Scientist: The target is a minor capsid protein from Bacillota: MMTLKDVKDWLKTQVSADAWKIGTYDVSKDKTVCVRNLTSNRSMLAIGGLQNTTTAVKGISIVVHWNKNPDETERVAQSIHALFYGKQPVIGDYRAIKCDMRSDEPISVGMDASGIYEYVIEIWLTYERKE

The starting antibody Fv, numbered sequentially along each chain, is: VH: DVQLQESGPSLVKPSQTLSLTCSVTGDLDEDDVWSWIRKFPGNRLEYMGYVTLSGLAGYNPSLKSRISITRDTSKNQYYLDLNSVTTEDTATYYCANLDRGYWGQGTLVTVSA VL: DIVLTQSPATLSVTPGNSVSLSCRASQSVVVFLHWYQQKSHESPRLLIKAVKTLMSGIPSRFSGSGSGTDFTLSINSVETEDFGMYFCQQSLGGNWTFGGGTKLEIK

Predicted starting complex, target first:
Amino acid sequence: MMTLKDVKDWLKTQVSADAWKIGTYDVSKDKTVCVRNLTSNRSMLAIGGLQNTTTAVKGISIVVHWNKNPDETERVAQSIHALFYGKQPVIGDYRAIKCDMRSDEPISVGMDASGIYEYVIEIWLTYERKE
Amino acid sequence: DVQLQESGPSLVKPSQTLSLTCSVTGDLDEDDVWSWIRKFPGNRLEYMGYVTLSGLAGYNPSLKSRISITRDTSKNQYYLDLNSVTTEDTATYYCANLDRGYWGQGTLVTVSA
Amino acid sequence: DIVLTQSPATLSVTPGNSVSLSCRASQSVVVFLHWYQQKSHESPRLLIKAVKTLMSGIPSRFSGSGSGTDFTLSINSVETEDFGMYFCQQSLGGNWTFGGGTKLEIK
């Protein structure tokens, strides 16, 4: 099964940041990308049930915690969103069949207590093991 | 900090495989990405590809049919294999962690009959 | 491929003067543009990460600016140790590329 670490490792080869995290991150640090599981309950079953499925679905949330420049933060978030939107990336041992984006653009969650802007990108990856 | 050391032959014959080893020591991170870069005569740099600790690799499309980058995590070694070399592959080869700014000293490889 | 075009190819300068080196990308790299220095017989040295972040130990006379497709490395009051090659490098997507370089030499 694809893990958050697989996604983080792949993202680190696609864009640059100063910190790469899973789950939690240091809000005092600029240019941080954090990968999380989605909290929503979305069906992961394909037609025919899990035992008859060659595919699986992973829900992920990517937090872009960048800097005090809102325009730069948005453009970085857009570049990460574009890695998935309409794409079929190969992530570790897995091939994405489709990426279902929650939104056509990154979702602003404003500025945190440290004055650093954040965007969130939510994705449901339908994937299979690469052969 | 991190130290990188390239090793391998300095002379390779055309049509053979160029094999290089990058040995890394120091303060390593599981998220590190290890890259191979070469510098041709005339100062042109070419990014060749990368490998992660988990074994994810990516290659420059111009080299994709000839290149393999692998690792041995027990030895902290990263390997470059470049098949079917020609004299045009003569270059100084570097291993690097580009994100953190660490480079090996480089090794000159000459491809000559 | 994202092509990085550096200009000029060679820049002659008297120490004490200021210079600007250009890097132009064939398509937007957002802020994923980095600058390297390479002196004769040395490995490349990362000067500036992500357009403008000066690496530890790099003199403050170095600075970077730009976004998208047009980027500039500036050296305020060039010193004799600054002569050598300068490369830009982009890290957007999986196919990373270097610019052709600018040679900074004494006038």

Colleague: All structures and binding outcomes here are computational estimates, and none has been measured.

Scientist: If you tried VH Ser54 to Ile, what would you anticipate for binding?

Colleague: A large predicted decline. This CDR-H2 serine lies at the edge of target Asp9, and isoleucine only grazes Asp6 and Asp9 on that helix. It probably hurts to put a branched hydrocarbon beside carboxylates in place of a small hydroxyl that can hydrogen bond. Serine stays.

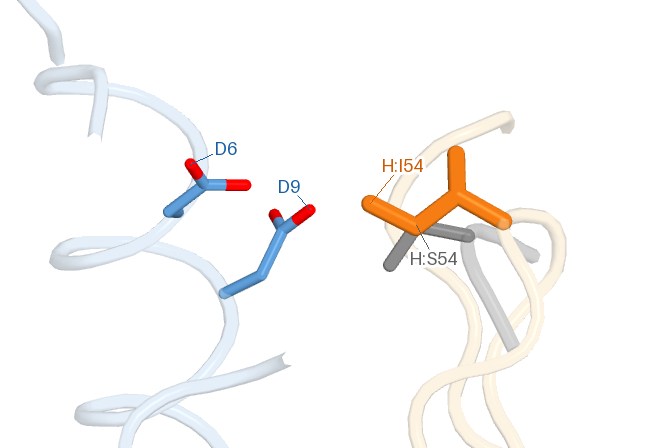
VH Ser54 to Ile beside target Asp6 and Asp9, with the old side chain gray, the new one orange and target residues blue. Dashes in these pictures mark polar contacts in a single prediction; the discussion ignores those that don't recur across predictions.

Scientist: With VH Glu30 to Arg and VH Asp32 to Arg together, would you call the binder stronger or weaker?

Colleague: Weaker, by prediction. In CDR-H1, Glu30 rests against target Lys5, whereas Arg30 finds no lasting partner. Position 32 just brushes target Lys12 either way. Turning acids into bases near lysines plausibly brings repulsion, though neither mutation can be blamed alone. Both are dropped.

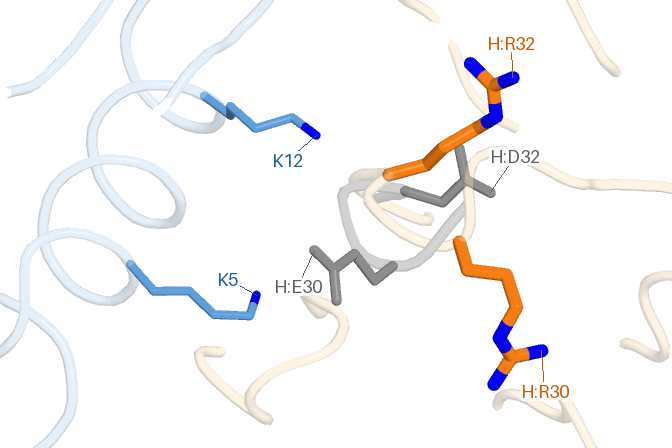
VH Glu30 to Arg and Asp32 to Arg, with target Lys5 and Lys12.

Scientist: Is VL Gly94 to Ala expected to increase affinity?

Colleague: No, a steep decrease is expected. This CDR-L3 glycine lightly touches target Thr13 and Gln14, and with alanine the complex cannot be modelled reliably. The loop may need a backbone shape that glycine adopts most easily, or may lack room for a methyl group. Glycine is kept.

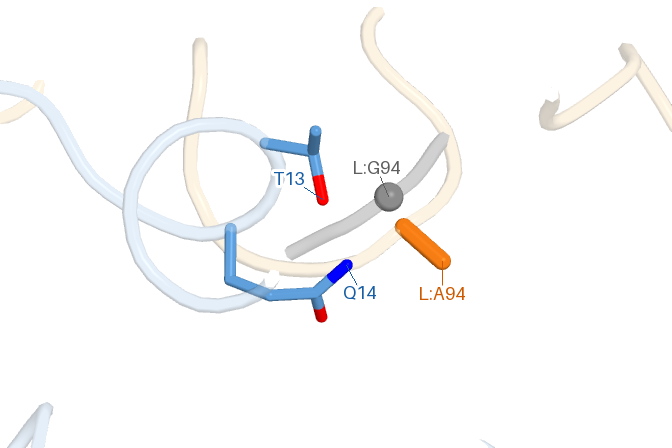
VL Gly94 to Ala, with target Thr13 and Gln14.

Scientist: Does its neighbor, VL Gly93 to Ser, gain or lose affinity?

Colleague: It loses a great deal of predicted affinity. Gly93 makes a backbone-to-backbone hydrogen bond with target Gln14, and the serine variant has no trustworthy bound structure. Serine could in principle make the same bond, so the contacts leave the cause open. The starting design remains the parent sequence.

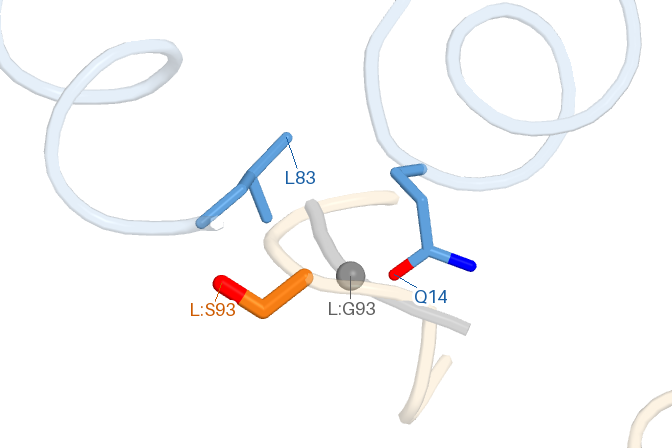
VL Gly93 to Ser, with target Gln14 and Leu83.

Scientist: How would VH Leu56 to Arg change the interaction?

Colleague: It likely wouldn't change the predicted strength. Leucine in CDR-H2 leans on target Trp10, while arginine forms a salt bridge with target Asp6 and lies against target Gly92. Meanwhile VH Val33 loses its contact with target Lys12, and VH Tyr50 its hydrogen bond to target Thr13. Gains and losses seem to cancel, and leucine stays.

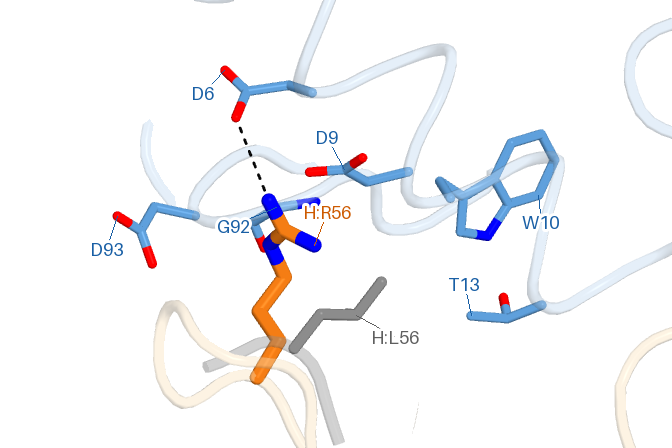
VH Leu56 to Arg, with target Asp6, Asp9, Trp10, Thr13, Gly92 and Asp93.

Scientist: Give me a call on VH Leu56 to Ile with VH Asp99 to Asn: keep, cut or indifferent?

Colleague: Keep; predicted binding improves. Isoleucine retains the contact with target Trp10 and adds Asp9 and Gly92, so its shape may fit better. In CDR-H3, position 99 sheds its charge and goes from skimming target Lys12 and Ala17 to skimming Ser16 and Ala17.

Elsewhere, VH Glu30 gains a salt bridge to target Lys8 and a backbone hydrogen bond to target Lys12, and VH Asp31 gains a salt bridge to that same Lys12. VL Trp96 loses its hydrogen bond to the target Thr13 backbone. The credit can't be divided, and both mutations enter the parent sequence.

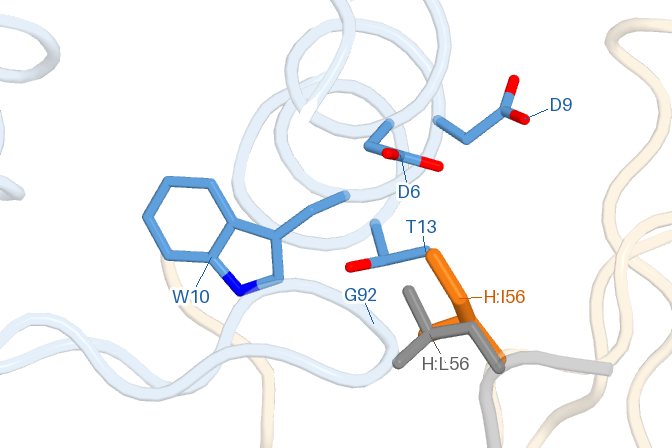
VH Leu56 to Ile, with target Asp6, Asp9, Trp10, Thr13 and Gly92.

Scientist: What would you anticipate from VL Leu92 to Tyr?

Colleague: A predicted improvement. This CDR-L3 leucine hardly reaches target Gln14, Val15 and Ser79. Tyrosine settles against Val15, Ser79 and Leu83 and hydrogen bonds to the Ser79 backbone. A long ring with a polar tip seems well suited to this partly hydrophobic patch between a loop and a helix. VL Val30 also gains contact with target Ser79, and VL Trp96 recovers its bond to target Thr13. Tyr92 is carried forward.

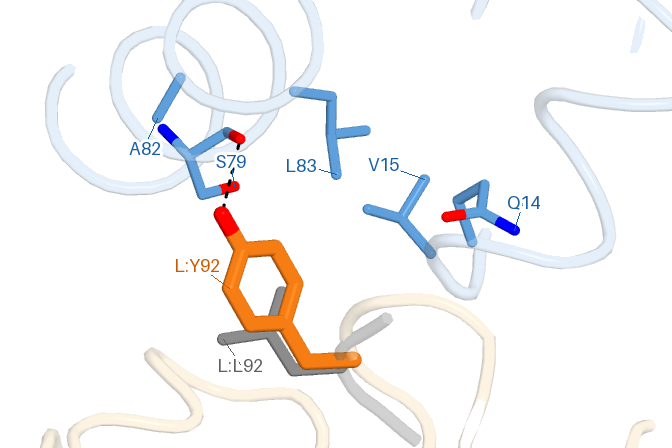
VL Leu92 to Tyr, with target Gln14, Val15, Ser79, Ala82 and Leu83.

Scientist: Would VL Gly93 to Ala make a stronger or weaker binder?

Colleague: Neither; it is predicted to be comparable. Alanine preserves the backbone hydrogen bond with target Gln14, so glycine isn't strictly required. Serine's poor result might reflect its hydroxyl or the earlier parent sequence, which differs at the adjacent position. With nothing gained, Gly93 stays.

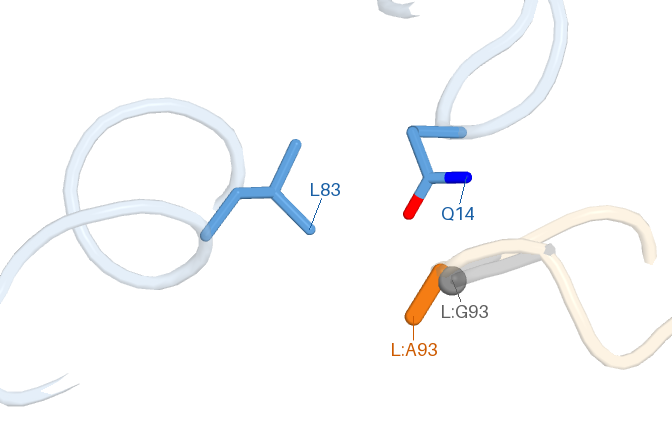
VL Gly93 to Ala, with target Gln14 and Leu83.

Scientist: Is VL Gly94 to Ser expected to raise affinity?

Colleague: No, a large decrease is expected. Where glycine only skirts target Thr13 and Gln14, serine makes a backbone hydrogen bond to Gln14, and VH Asp31 picks up packing against target Lys12. Those gains don't explain the drop. Taken with the alanine round, it suggests that even a small side chain strains this loop position. Glycine remains.

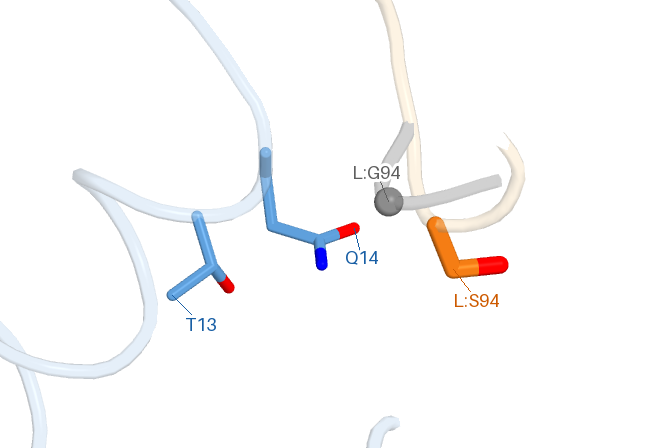
VL Gly94 to Ser, with target Thr13 and Gln14.

Scientist: Tell me whether VL Tyr92 to His gains or loses affinity.

Colleague: It loses heavily in the prediction. Histidine only grazes target Gln14 and Ser79, giving up tyrosine's packing and its hydrogen bond to the Ser79 backbone. VL Val30 also lets go of target Ser79, and VL Trp96 loses its bond to target Thr13. New contacts from VH Asp31, VH Asn99 and VL Gly94 don't compensate. The smaller, more polar ring apparently cannot cover the patch, so tyrosine stays.

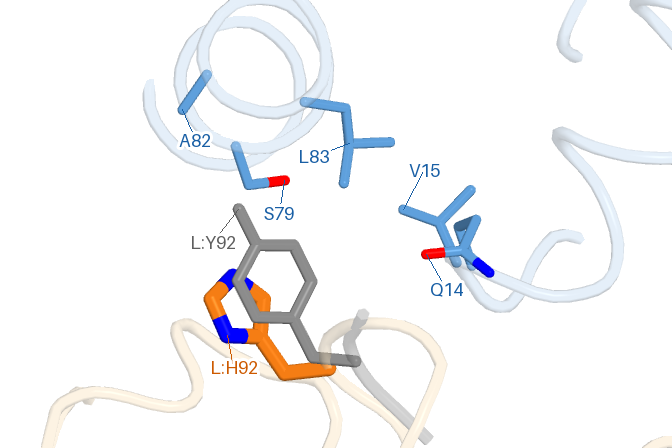
VL Tyr92 to His, with target Gln14, Val15, Ser79, Ala82 and Leu83.

Scientist: How would VH Tyr50 to Ile affect the interaction?

Colleague: It is predicted to strengthen it. This CDR-H2 tyrosine both lies against target Thr13 and hydrogen bonds to it, while isoleucine keeps only the packing. Around it, VH Thr52 now meets target Asp9, VH Ile56 reaches target Asp6, and VH Asn99 bonds to the target Ala17 backbone. Hydrogen bonds from VH Glu30 to target Lys12 and from VL Trp96 to target Thr13 disappear. Perhaps the smaller side chain lets CDR-H2 sit closer to the helix, outweighing those losses. Ile50 joins the parent sequence.

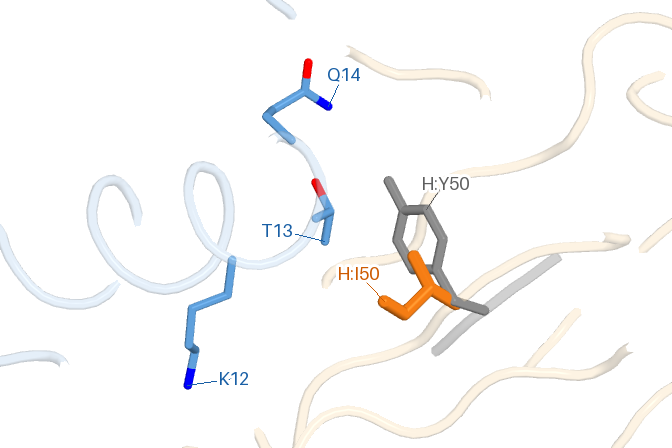
VH Tyr50 to Ile, with target Lys12, Thr13 and Gln14.

Scientist: What's your call on VL Ser28 to Asp?

Colleague: Indifferent; predicted binding is flat. This CDR-L1 serine has no consistent partner, and aspartate forms a salt bridge with target Arg75, while VL Trp96 loses contact with target Val15. That loss may offset the gain, or a charge pair at the rim may be worth little in water. Serine is retained.

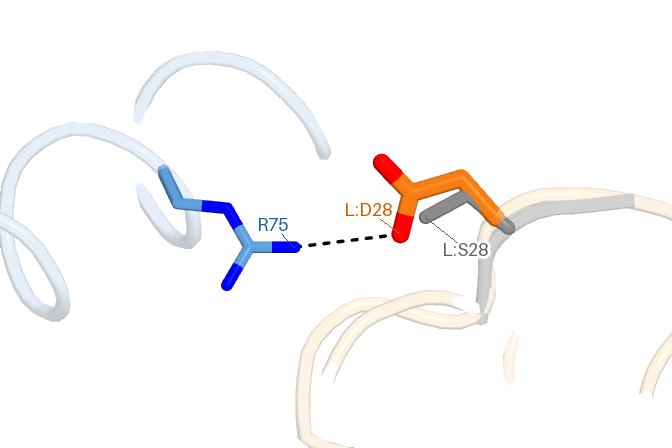
VL Ser28 to Asp, with target Arg75.

Scientist: If you tried VH Glu30 to Gln, what would you expect?

Colleague: Essentially no predicted change. In this parent sequence Glu30 makes only glancing contact with target Lys12, and glutamine does the same. The negative charge seems dispensable here, although removing a charge is milder than reversing it, as the arginine round does. Glu30 stays.

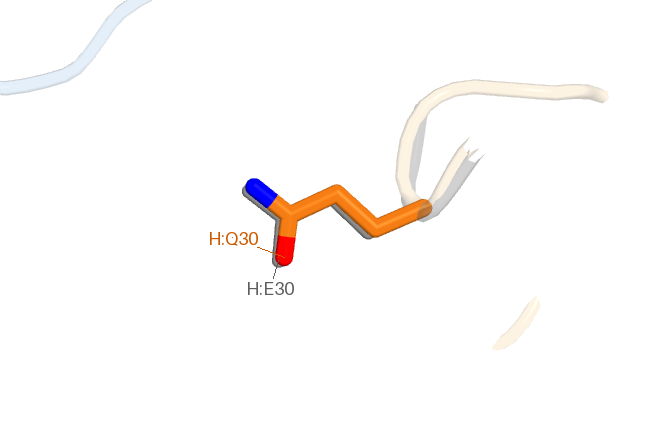
VH Glu30 to Gln, with no target residue near enough to be drawn.

Scientist: With VH Asp31 to Ile and VL Gly93 to Ile, is the binder stronger or weaker?

Colleague: Much weaker, by prediction, and no dependable bound structure emerges. Asp31 forms salt bridges with target Lys8 and Lys12 and rests on target Trp20, despite the like charge of target Asp9 nearby. Isoleucine cannot form those bridges. At VL position 93, its bulk could disturb the backbone bond to target Gln14. Either or both could be responsible, and neither is adopted.

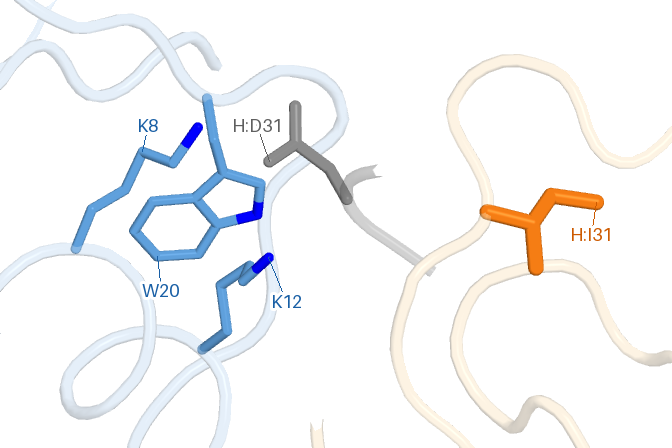
VH Asp31 to Ile, with the variant overlaid on the parent sequence's pose, and target Lys8, Lys12 and Trp20.

Scientist: Which design comes out best overall?

Colleague: The one with VH Tyr50 to Ile, Leu56 to Ile and Asp99 to Asn, plus VL Leu92 to Tyr. It is predicted to bind far better than the start, with a confidently modelled interface.

Its sequence is: VH: DVQLQESGPSLVKPSQTLSLTCSVTGDLDEDDVWSWIRKFPGNRLEYMGIVTLSGIAGYNPSLKSRISITRDTSKNQYYLDLNSVTTEDTATYYCANLNRGYWGQGTLVTVSA VL: DIVLTQSPATLSVTPGNSVSLSCRASQSVVVFLHWYQQKSHESPRLLIKAVKTLMSGIPSRFSGSGSGTDFTLSINSVETEDFGMYFCQQSYGGNWTFGGGTKLEIK

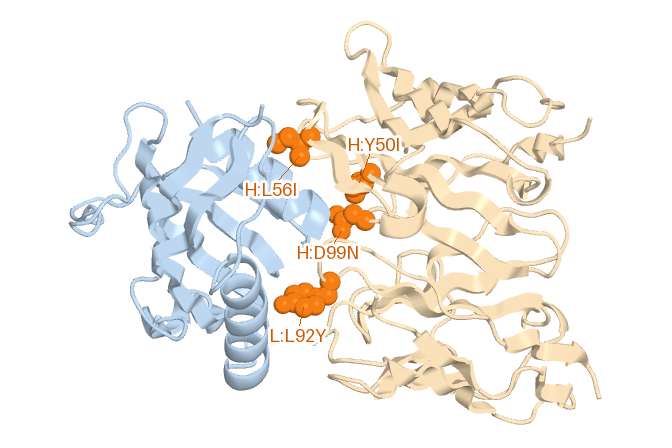
The whole final complex, with the target pale blue, the binder pale orange and side chains that differ from the start as orange spheres.

Scientist: So what does this target want from a binder?

Colleague: Along the target helix bearing Asp6, Asp9 and Thr13, the predictions favor compact hydrophobic side chains at VH positions 50 and 56, and a small polar one at VH 54, where serine now hydrogen bonds to Asp9. They favor keeping acidic VH Asp31 facing target Lys8 and Lys12. Neutral VH Asn99 reaches the target Ala17 backbone, though its benefit is never separated from that of Ile56.

In VL, they favor tyrosine at 92 to cover target Val15, Ser79 and Leu83, glycine or alanine at 93, and glycine at 94, with the loop backbone bonding to target Gln14. VL Phe32 and Trp96 add packing around target Val15, while VL Lys49 and Lys52 pair with target Asp18 and Glu72, though no round probes these.

The predictions argue against making CDR-H1 basic near the target's lysines, and against isoleucine at VH 54, histidine at VL 92, serine at VL 93, and even small side chains at VL 94. Extra salt bridges from VH 56 or VL 28 bring no predicted gain, so closer fit looks more promising than added charge.